How can a small protein grip a surface made largely of loop, where exposed backbone lies among prolines, aromatic rings and positively charged side chains? That is the problem posed by this site on an MCM winged-helix domain-containing protein from a Candidatus Bathyarchaeota archaeon.

Target sequence: MKKSLEQVGIDLASGKFDIDILMTGKPKSVRDKLQVLISIIVEAEKTVGMIREGALYERLETEYDIQKMEASNLLNQLIKDGMIYSPRPGYFKKT

The starting design is a helical minibinder of 86 residues: SAAVREILRDALELVKEGEYRYAAQAVMAILKRKRLSPEDIRDILDFIAELSEEQIQRILDTMRYGHGDEELYEKFKYLVEVMREQ

The two are predicted to dock like this:
Amino acid sequence: MKKSLEQVGIDLASGKFDIDILMTGKPKSVRDKLQVLISIIVEAEKTVGMIREGALYERLETEYDIQKMEASNLLNQLIKDGMIYSPRPGYFKKT
Amino acid sequence: SAAVREILRDALELVKEGEYRYAAQAVMAILKRKRLSPEDIRDILDFIAELSEEQIQRILDTMRYGHGDEELYEKFKYLVEVMREQ
Repeated sequence: MKKSLEQVGIDLASGKFDIDILMTGKPKSVRDKLQVLISIIVEAEKTVGMIREGALYERLETEYDIQKMEASNLLNQLIKDGMIYSPRPGYFKKT
Repeated sequence: SAAVREILRDALELVKEGEYRYAAQAVMAILKRKRLSPEDIRDILDFIAELSEEQIQRILDTMRYGHGDEELYEKFKYLVEVMREQ
């Protein structure tokens, strides 16, 4: 059975990261892009403990076509909102 | 909370390494929370108690002049004063 467009959006918003689910589209709104950014950070916490800024930019560009300047702006927004912080210089973690 | 304690542990390590911009950022993230429990306040006071006067002043200066956040600077300064009165 084909997944509905709504279910794909729910899987993305929940932080579930599956390239096959995302093949129909990339995040377009700022809200969806912020959610993708948070999901990558949370995923990294579960595997390696925290993510380096450069690795984050590379994933956003290669997997989601989000350029570094936009990624930096999104990242700064999360920092300003208190949603993430740096436990070490150049790394990020969810608060 | 456990999240607050983890952030404070990271902040203390950042202070020990001289990374005051990131240490202040971490404390500010805690202070931006809508509610801080009595346990969270005590954890913050314990964090402050681990710092020298110079380290405290560097965090305060970084909040005020580095990050430009006068409101959070005043909140942290108040907690420092509370710790000093214990």

All structures and binding effects here are computed, and none is measured. Each mutant is made from and compared with the reference, the best design so far, which at first is the starting design.

Problem: In binder helix 2, Gln25 rests against target Ile79 and hydrogen-bonds to the backbone of Ser86. What follows from mutating glutamine 25 to leucine?

Solution: Predicted binding is reduced, and the mutant has no reliable placement on the target. Leucine's side chain cannot form hydrogen bonds, which may explain the loss.

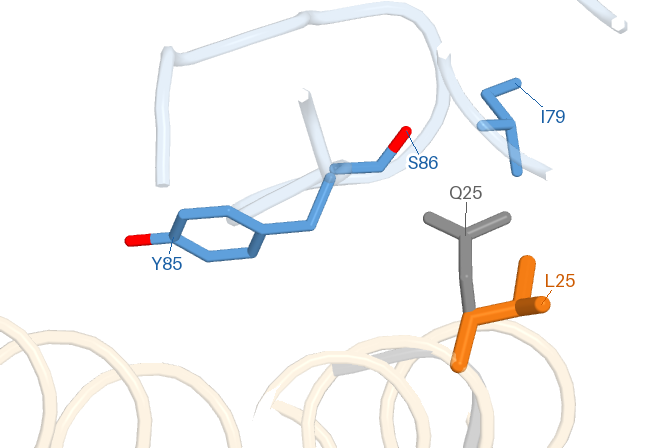
Glutamine 25 to leucine, overlaid on the reference pose, with the old side chain gray, the new one orange, and target Ile79, Tyr85 and Ser86 blue. Here and below, any dashes link polar atoms that lie close in one sampled model; the text counts only contacts that most of the models share.

Problem: In binder helix 1, Ile7 touches target Tyr85 and Thr95, while Leu14 touches target Pro87. What happens on changing isoleucine 7 to leucine and leucine 14 to asparagine?

Solution: The mutant ranks lower, and its pose is uncertain. Either altered branching at position 7 or added polarity at position 14 could disturb the packing.

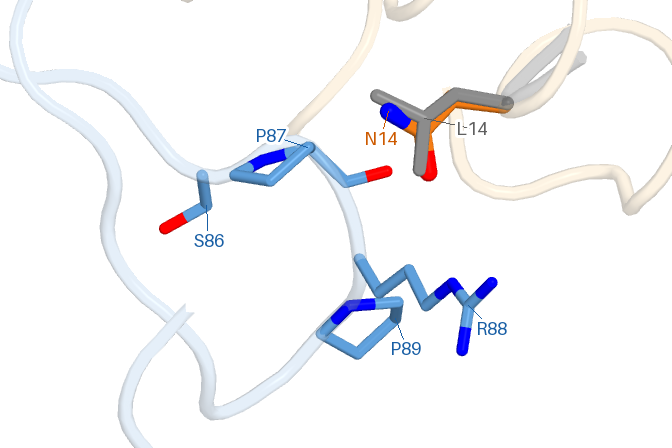
Leucine 14 to asparagine, overlaid on the reference pose beside target Ser86, Pro87, Arg88 and Pro89.

Problem: What about changing only binder leucine 14 to threonine, at the contact with target Pro87?

Solution: This scores below the reference, with no dependable pose. The proline ring probably suits a long nonpolar neighbour better than polar threonine or asparagine.

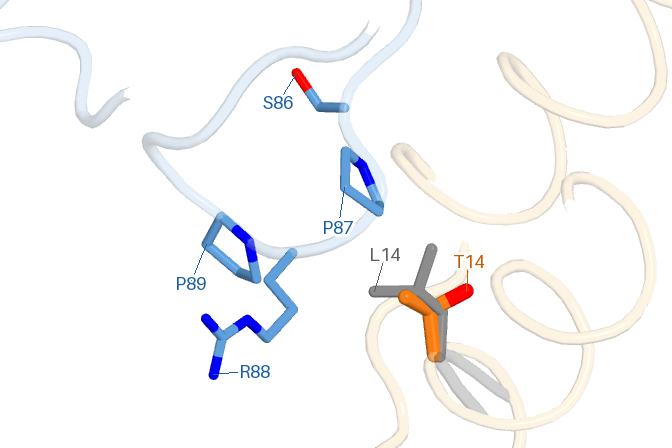
Leucine 14 to threonine, with target Ser86, Pro87, Arg88 and Pro89.

Problem: Tyr22, in binder helix 2, lies against target Ser86 and Pro89. What follows from mutating tyrosine 22 to tryptophan?

Solution: Predicted binding is greatly improved, and this mutant becomes the reference. Trp22 keeps those contacts and also reaches target Ile79 and Phe92, so its larger ring probably buries more nonpolar surface. Binder Gln25 adjusts too, trading its hydrogen bond to the target backbone at Ser86 for bonds at Ile79 and Ile84, and settling against Tyr85.

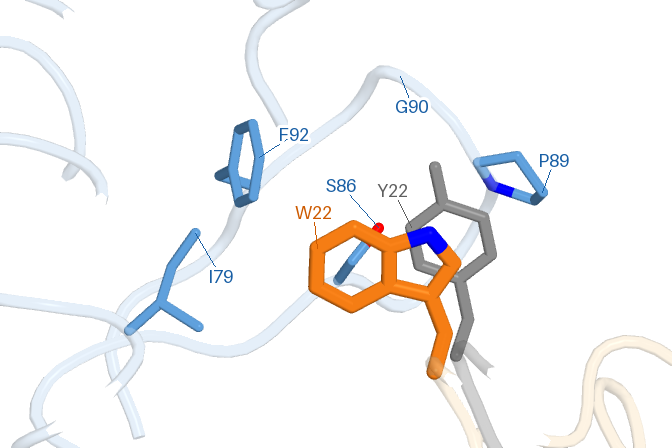
Tyrosine 22 to tryptophan, with target Ile79, Ser86, Pro89 and Phe92.

Problem: Glu6, in binder helix 1, forms a salt bridge with target Lys93. How does glutamate 6 to lysine fare?

Solution: It comes out behind in the prediction. Lys6 puts a positive charge near target Lys93, presumably replacing attraction with repulsion.

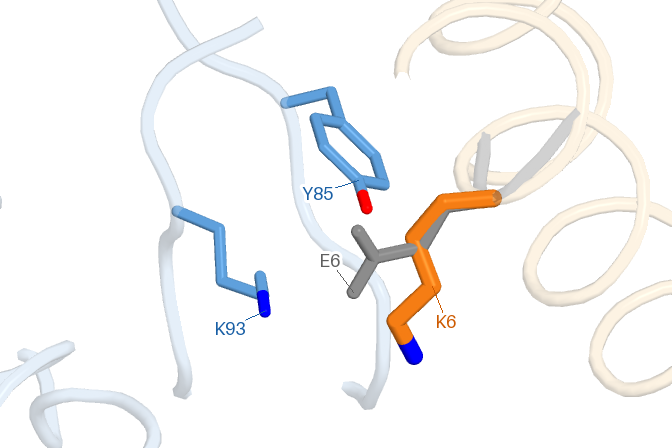
Glutamate 6 to lysine, with target Tyr85 and Lys93.

Problem: Binder Glu17 in helix 1 and Arg84 in helix 5 make no lasting target contact. What happens on changing glutamate 17 to aspartate and arginine 84 to glutamate?

Solution: The mutant ranks higher, and both mutations enter the reference. Neither new residue steadily touches the target, so contacts do not explain the gain. A more negative binder might suit this basic site, but neither mutation can be credited separately.

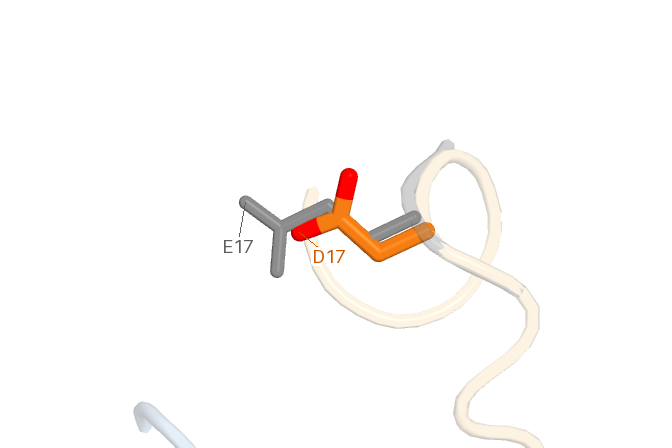
Glutamate 17 to aspartate, with no target residue near enough to draw.

Problem: Asp10, in binder helix 1, hydrogen-bonds to target Tyr85 and sits against both that residue and Pro87. What does aspartate 10 to tyrosine do?

Solution: It is predicted to diminish binding sharply, and no convincing pose emerges. A bulky ring probably cannot reproduce the short carboxylate's hydrogen bond in the same space.

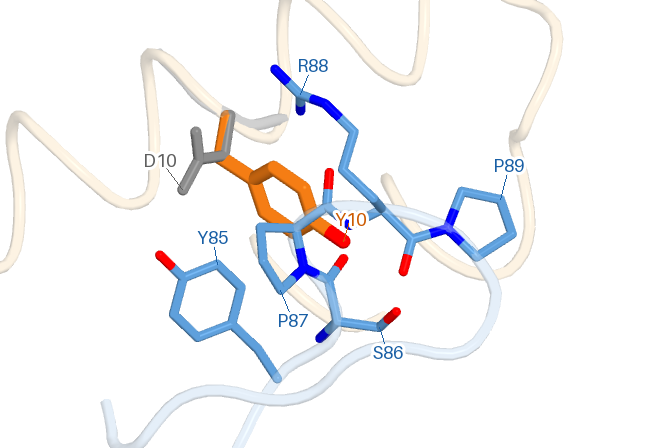
Aspartate 10 to tyrosine, overlaid on the reference pose beside target Tyr85, Ser86 and Pro87.

Problem: Binder Gln25 now bonds to the target backbone at Ile79 and Ile84 and touches Ile79 and Tyr85, while Ile59 in binder helix 4 has no regular target partner. How do glutamine 25 to glutamate and isoleucine 59 to leucine fare together?

Solution: They score far below the reference. Glu25 retains only the packing against target Ile79, and Leu59 gains no partner. Binder Trp22 also loses target Ile79, and binder Ala29 loses its contact with target Gly82. Glutamate has glutamine's shape but lacks its hydrogen-bond donor, a likely cause, although the mutation at position 59 may contribute.

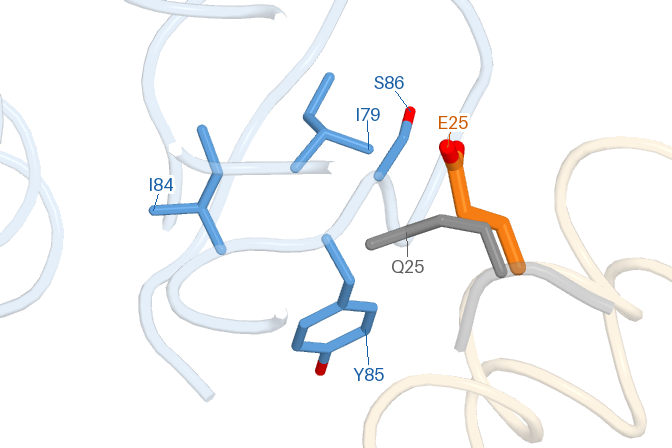
Glutamine 25 to glutamate, with target Ile79, Ile84, Tyr85 and Ser86.

Problem: Binder Trp22 meets target Ile79, Ser86, Pro89 and Phe92, next to the backbone bonds made by binder Gln25. What comes of tryptophan 22 to tyrosine with glutamine 25 to leucine?

Solution: The mutant ranks far lower and cannot be placed with confidence. Each new residue has already been the less favored choice in a single comparison, so lost ring surface and lost hydrogen bonding plausibly both matter.

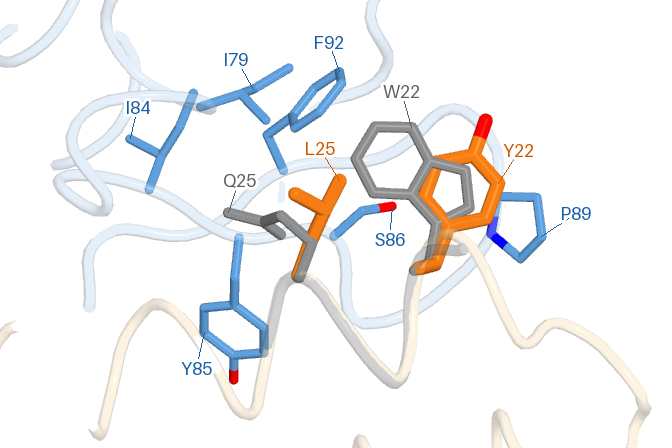
Tryptophan 22 to tyrosine and glutamine 25 to leucine, overlaid on the reference pose beside target Ile79, Ile84, Tyr85, Pro89 and Phe92.

Problem: Ala29, in binder helix 2, sits against target Gly82. What follows from mutating alanine 29 to tyrosine?

Solution: Predicted binding is greatly reduced, leaving the pose unresolved. Alanine facing glycine lets the chains approach closely, and there is probably no room for a ring.

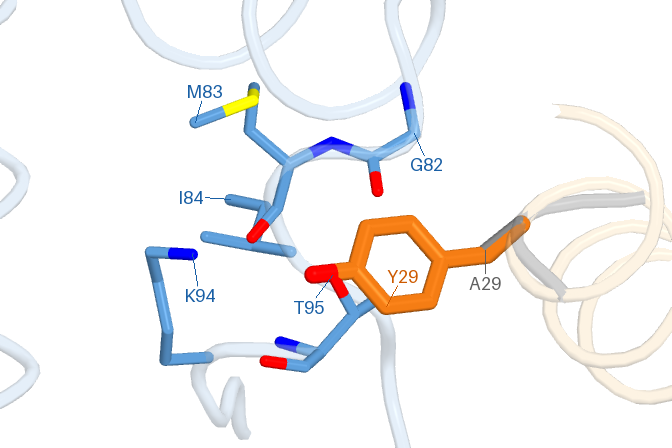
Alanine 29 to tyrosine, overlaid on the reference pose beside target Gly82, Met83 and Ile84.

Problem: Binder Ile7 touches target Tyr85 and Thr95, and Ala26 in binder helix 2 meets the same tyrosine. What happens with isoleucine 7 to arginine and alanine 26 to tyrosine?

Solution: The pair comes out far behind in the prediction, without a trustworthy pose. Added charge, added bulk or both may spoil the fit around target Tyr85.

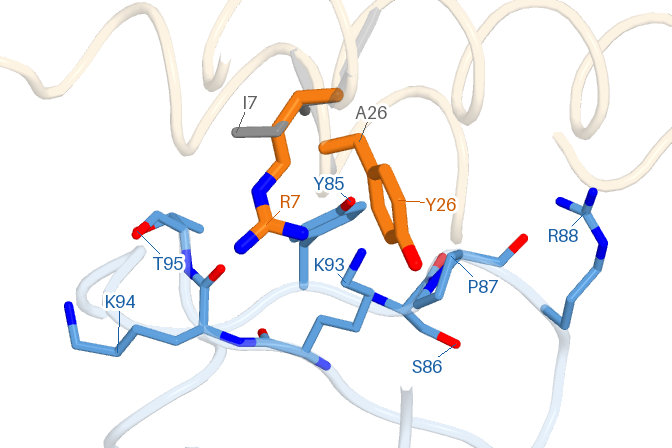
Isoleucine 7 to arginine and alanine 26 to tyrosine, overlaid on the reference pose beside target Tyr85, Lys93 and Thr95.

Problem: How does binder glutamine 25 to methionine fare, where the amide bonds to the backbone of target Ile79 and Ile84?

Solution: It scores far below the reference, and its placement is uncertain. Methionine offers similar length and flexibility, but like leucine and glutamate it lacks the amide, which appears to be the important feature.

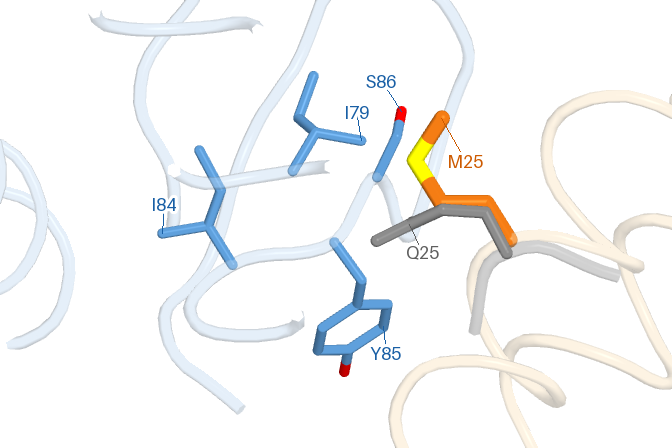
Glutamine 25 to methionine, with target Ile79, Ile84, Tyr85 and Ser86.

Problem: At the binder's contacts with target Tyr85 and Thr95, what comes of isoleucine 7 to threonine with alanine 26 to glycine?

Solution: The mutant ranks much lower, with no reliable pose. Both mutations remove nonpolar surface, and glycine may also loosen the helix. Their effects are not separated, but losses with both larger and smaller residues suggest a close fit around target Tyr85.

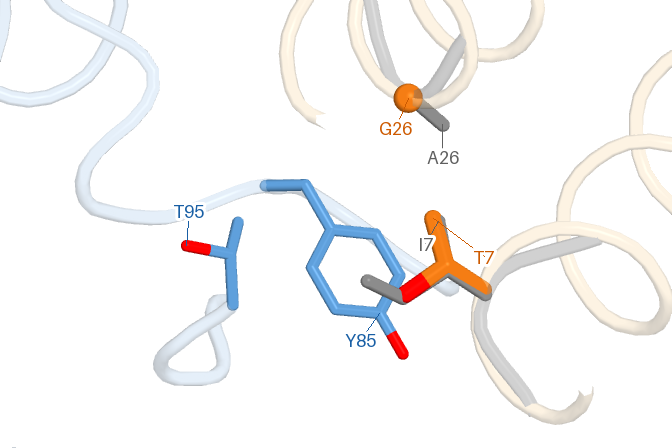
Isoleucine 7 to threonine and alanine 26 to glycine, overlaid on the reference pose beside target Tyr85 and Thr95.

Problem: In the binder's loops, Glu19 leans on target Pro89 and Arg33 only grazes target Thr95. What do glutamate 19 to valine and arginine 33 to serine do?

Solution: Together they are predicted to diminish binding. Val19 still meets target Pro89, while Ser33 has no persistent contact. These small contact changes leave the cause unclear.

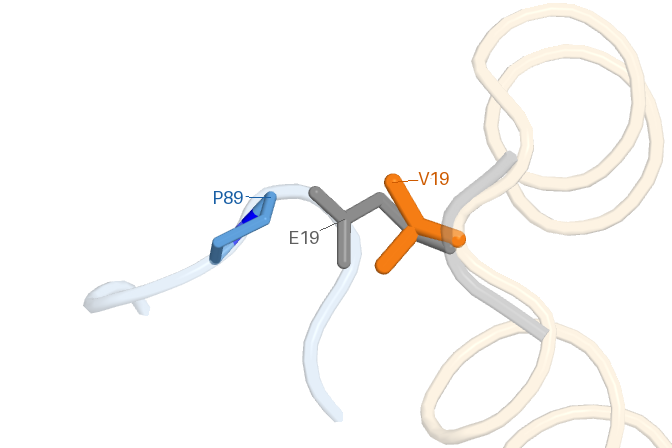
Glutamate 19 to valine, with target Pro89.

Problem: In binder helix 2, Trp22 covers target Ile79, Ser86, Pro89 and Phe92, while Val27 has no consistent target contact. What follows from tryptophan 22 to tyrosine with valine 27 to isoleucine?

Solution: Predicted binding is strongly reduced. Tyr22 reaches only target Ser86 and Pro89, and Ile27 gains no contact. Binder Gln25 returns to the backbone of target Ser86, giving up its bonds to Ile79 and Ile84 and its contact with Tyr85. This reverses the changes seen when tryptophan is introduced alone, pointing to position 22, though Ile27 may add to the loss.

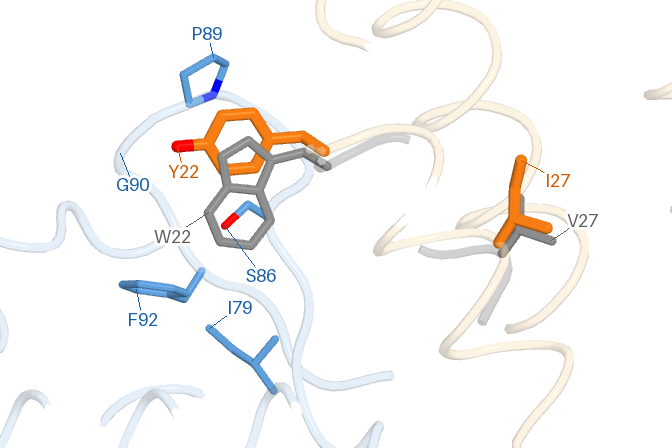
Tryptophan 22 to tyrosine and valine 27 to isoleucine, with target Ile79, Ser86, Pro89 and Phe92.

Problem: Leu72, in binder helix 5, makes no lasting contact with the target. How does leucine 72 to glutamine fare?

Solution: It comes out ahead in the prediction and becomes the reference. Gln72 has no steady target partner either, so the contacts offer no explanation.

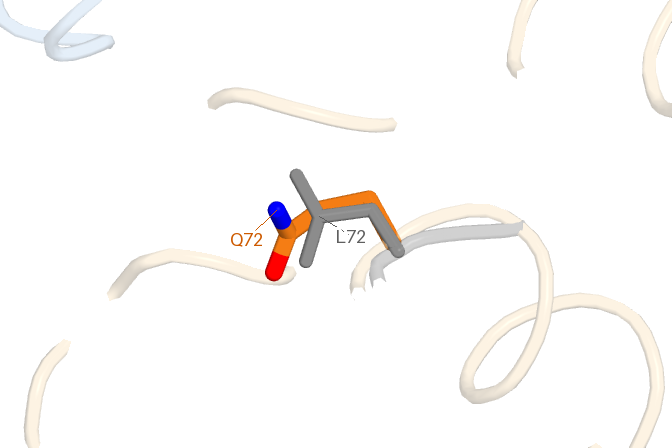
Leucine 72 to glutamine, with no target residue near enough to draw.

Problem: Binder Asp10 hydrogen-bonds to target Tyr85 and lies against it and Pro87. What does aspartate 10 to isoleucine do?

Solution: The mutant scores far below the reference and has no settled pose. With isoleucine and tyrosine both disfavored, this position seems to need a compact hydrogen-bond acceptor for the hydroxyl of target Tyr85.

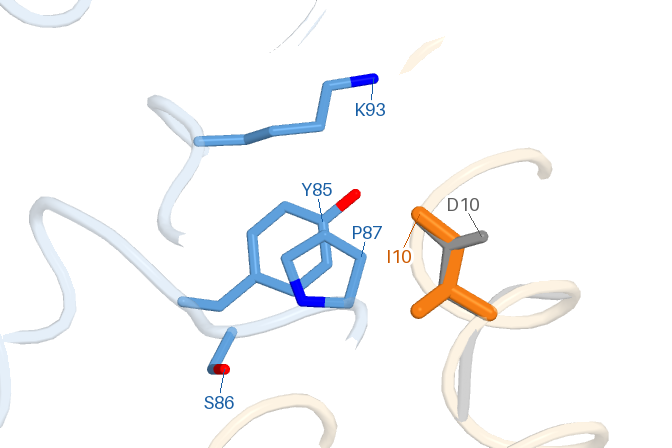
Aspartate 10 to isoleucine, overlaid on the reference pose beside target Tyr85, Pro87 and Lys93.

The best design overall carries glutamate 17 to aspartate, tyrosine 22 to tryptophan, leucine 72 to glutamine and arginine 84 to glutamate. It ranks far higher than the start, and its interface is predicted with confidence.

Final sequence: SAAVREILRDALELVKDGEYRWAAQAVMAILKRKRLSPEDIRDILDFIAELSEEQIQRILDTMRYGHGDEEQYEKFKYLVEVMEEQ

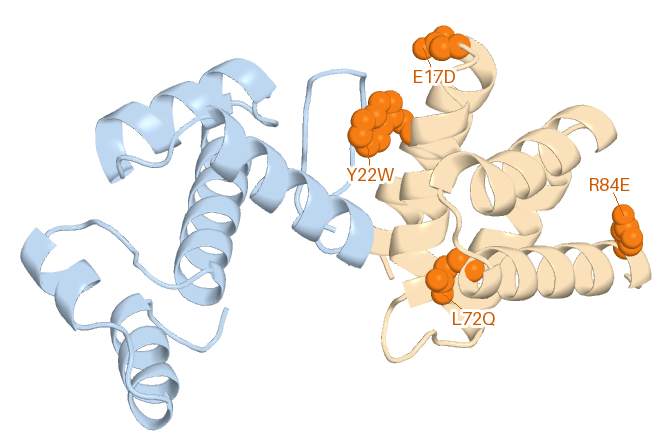
The whole final complex, with the target pale blue, the binder pale orange and the side chains that differ from the start as orange spheres.

Against this target, the predictions favor an interface carried mainly by binder helices 1 and 2. On helix 2, they favor tryptophan at 22, spanning target Ile79, Ser86, Pro89 and Phe92, and glutamine at 25, offering an amide to the target backbone. Small alanines at 26 and 29 fit against target Tyr85 and Gly82. On helix 1, they favor an acid at 6 facing target Lys93, aspartate at 10 bonding to target Tyr85, and nonpolar side chains at 7 and 14. The evidence for positions 7 and 26 comes only from paired mutations.

At the edges, binder Glu19 touches target Pro89, and binder Lys32, never varied, bonds to the backbone of target Lys80. Away from the interface, the predictions also favor binder Gln72 and the pairing of Asp17 with Glu84, for reasons that remain unclear. They disfavor a smaller ring at 22, loss of the amide at 25, bulk at 29, a positive charge at 6, a bulky or nonpolar residue at 10, and a short polar one at 14.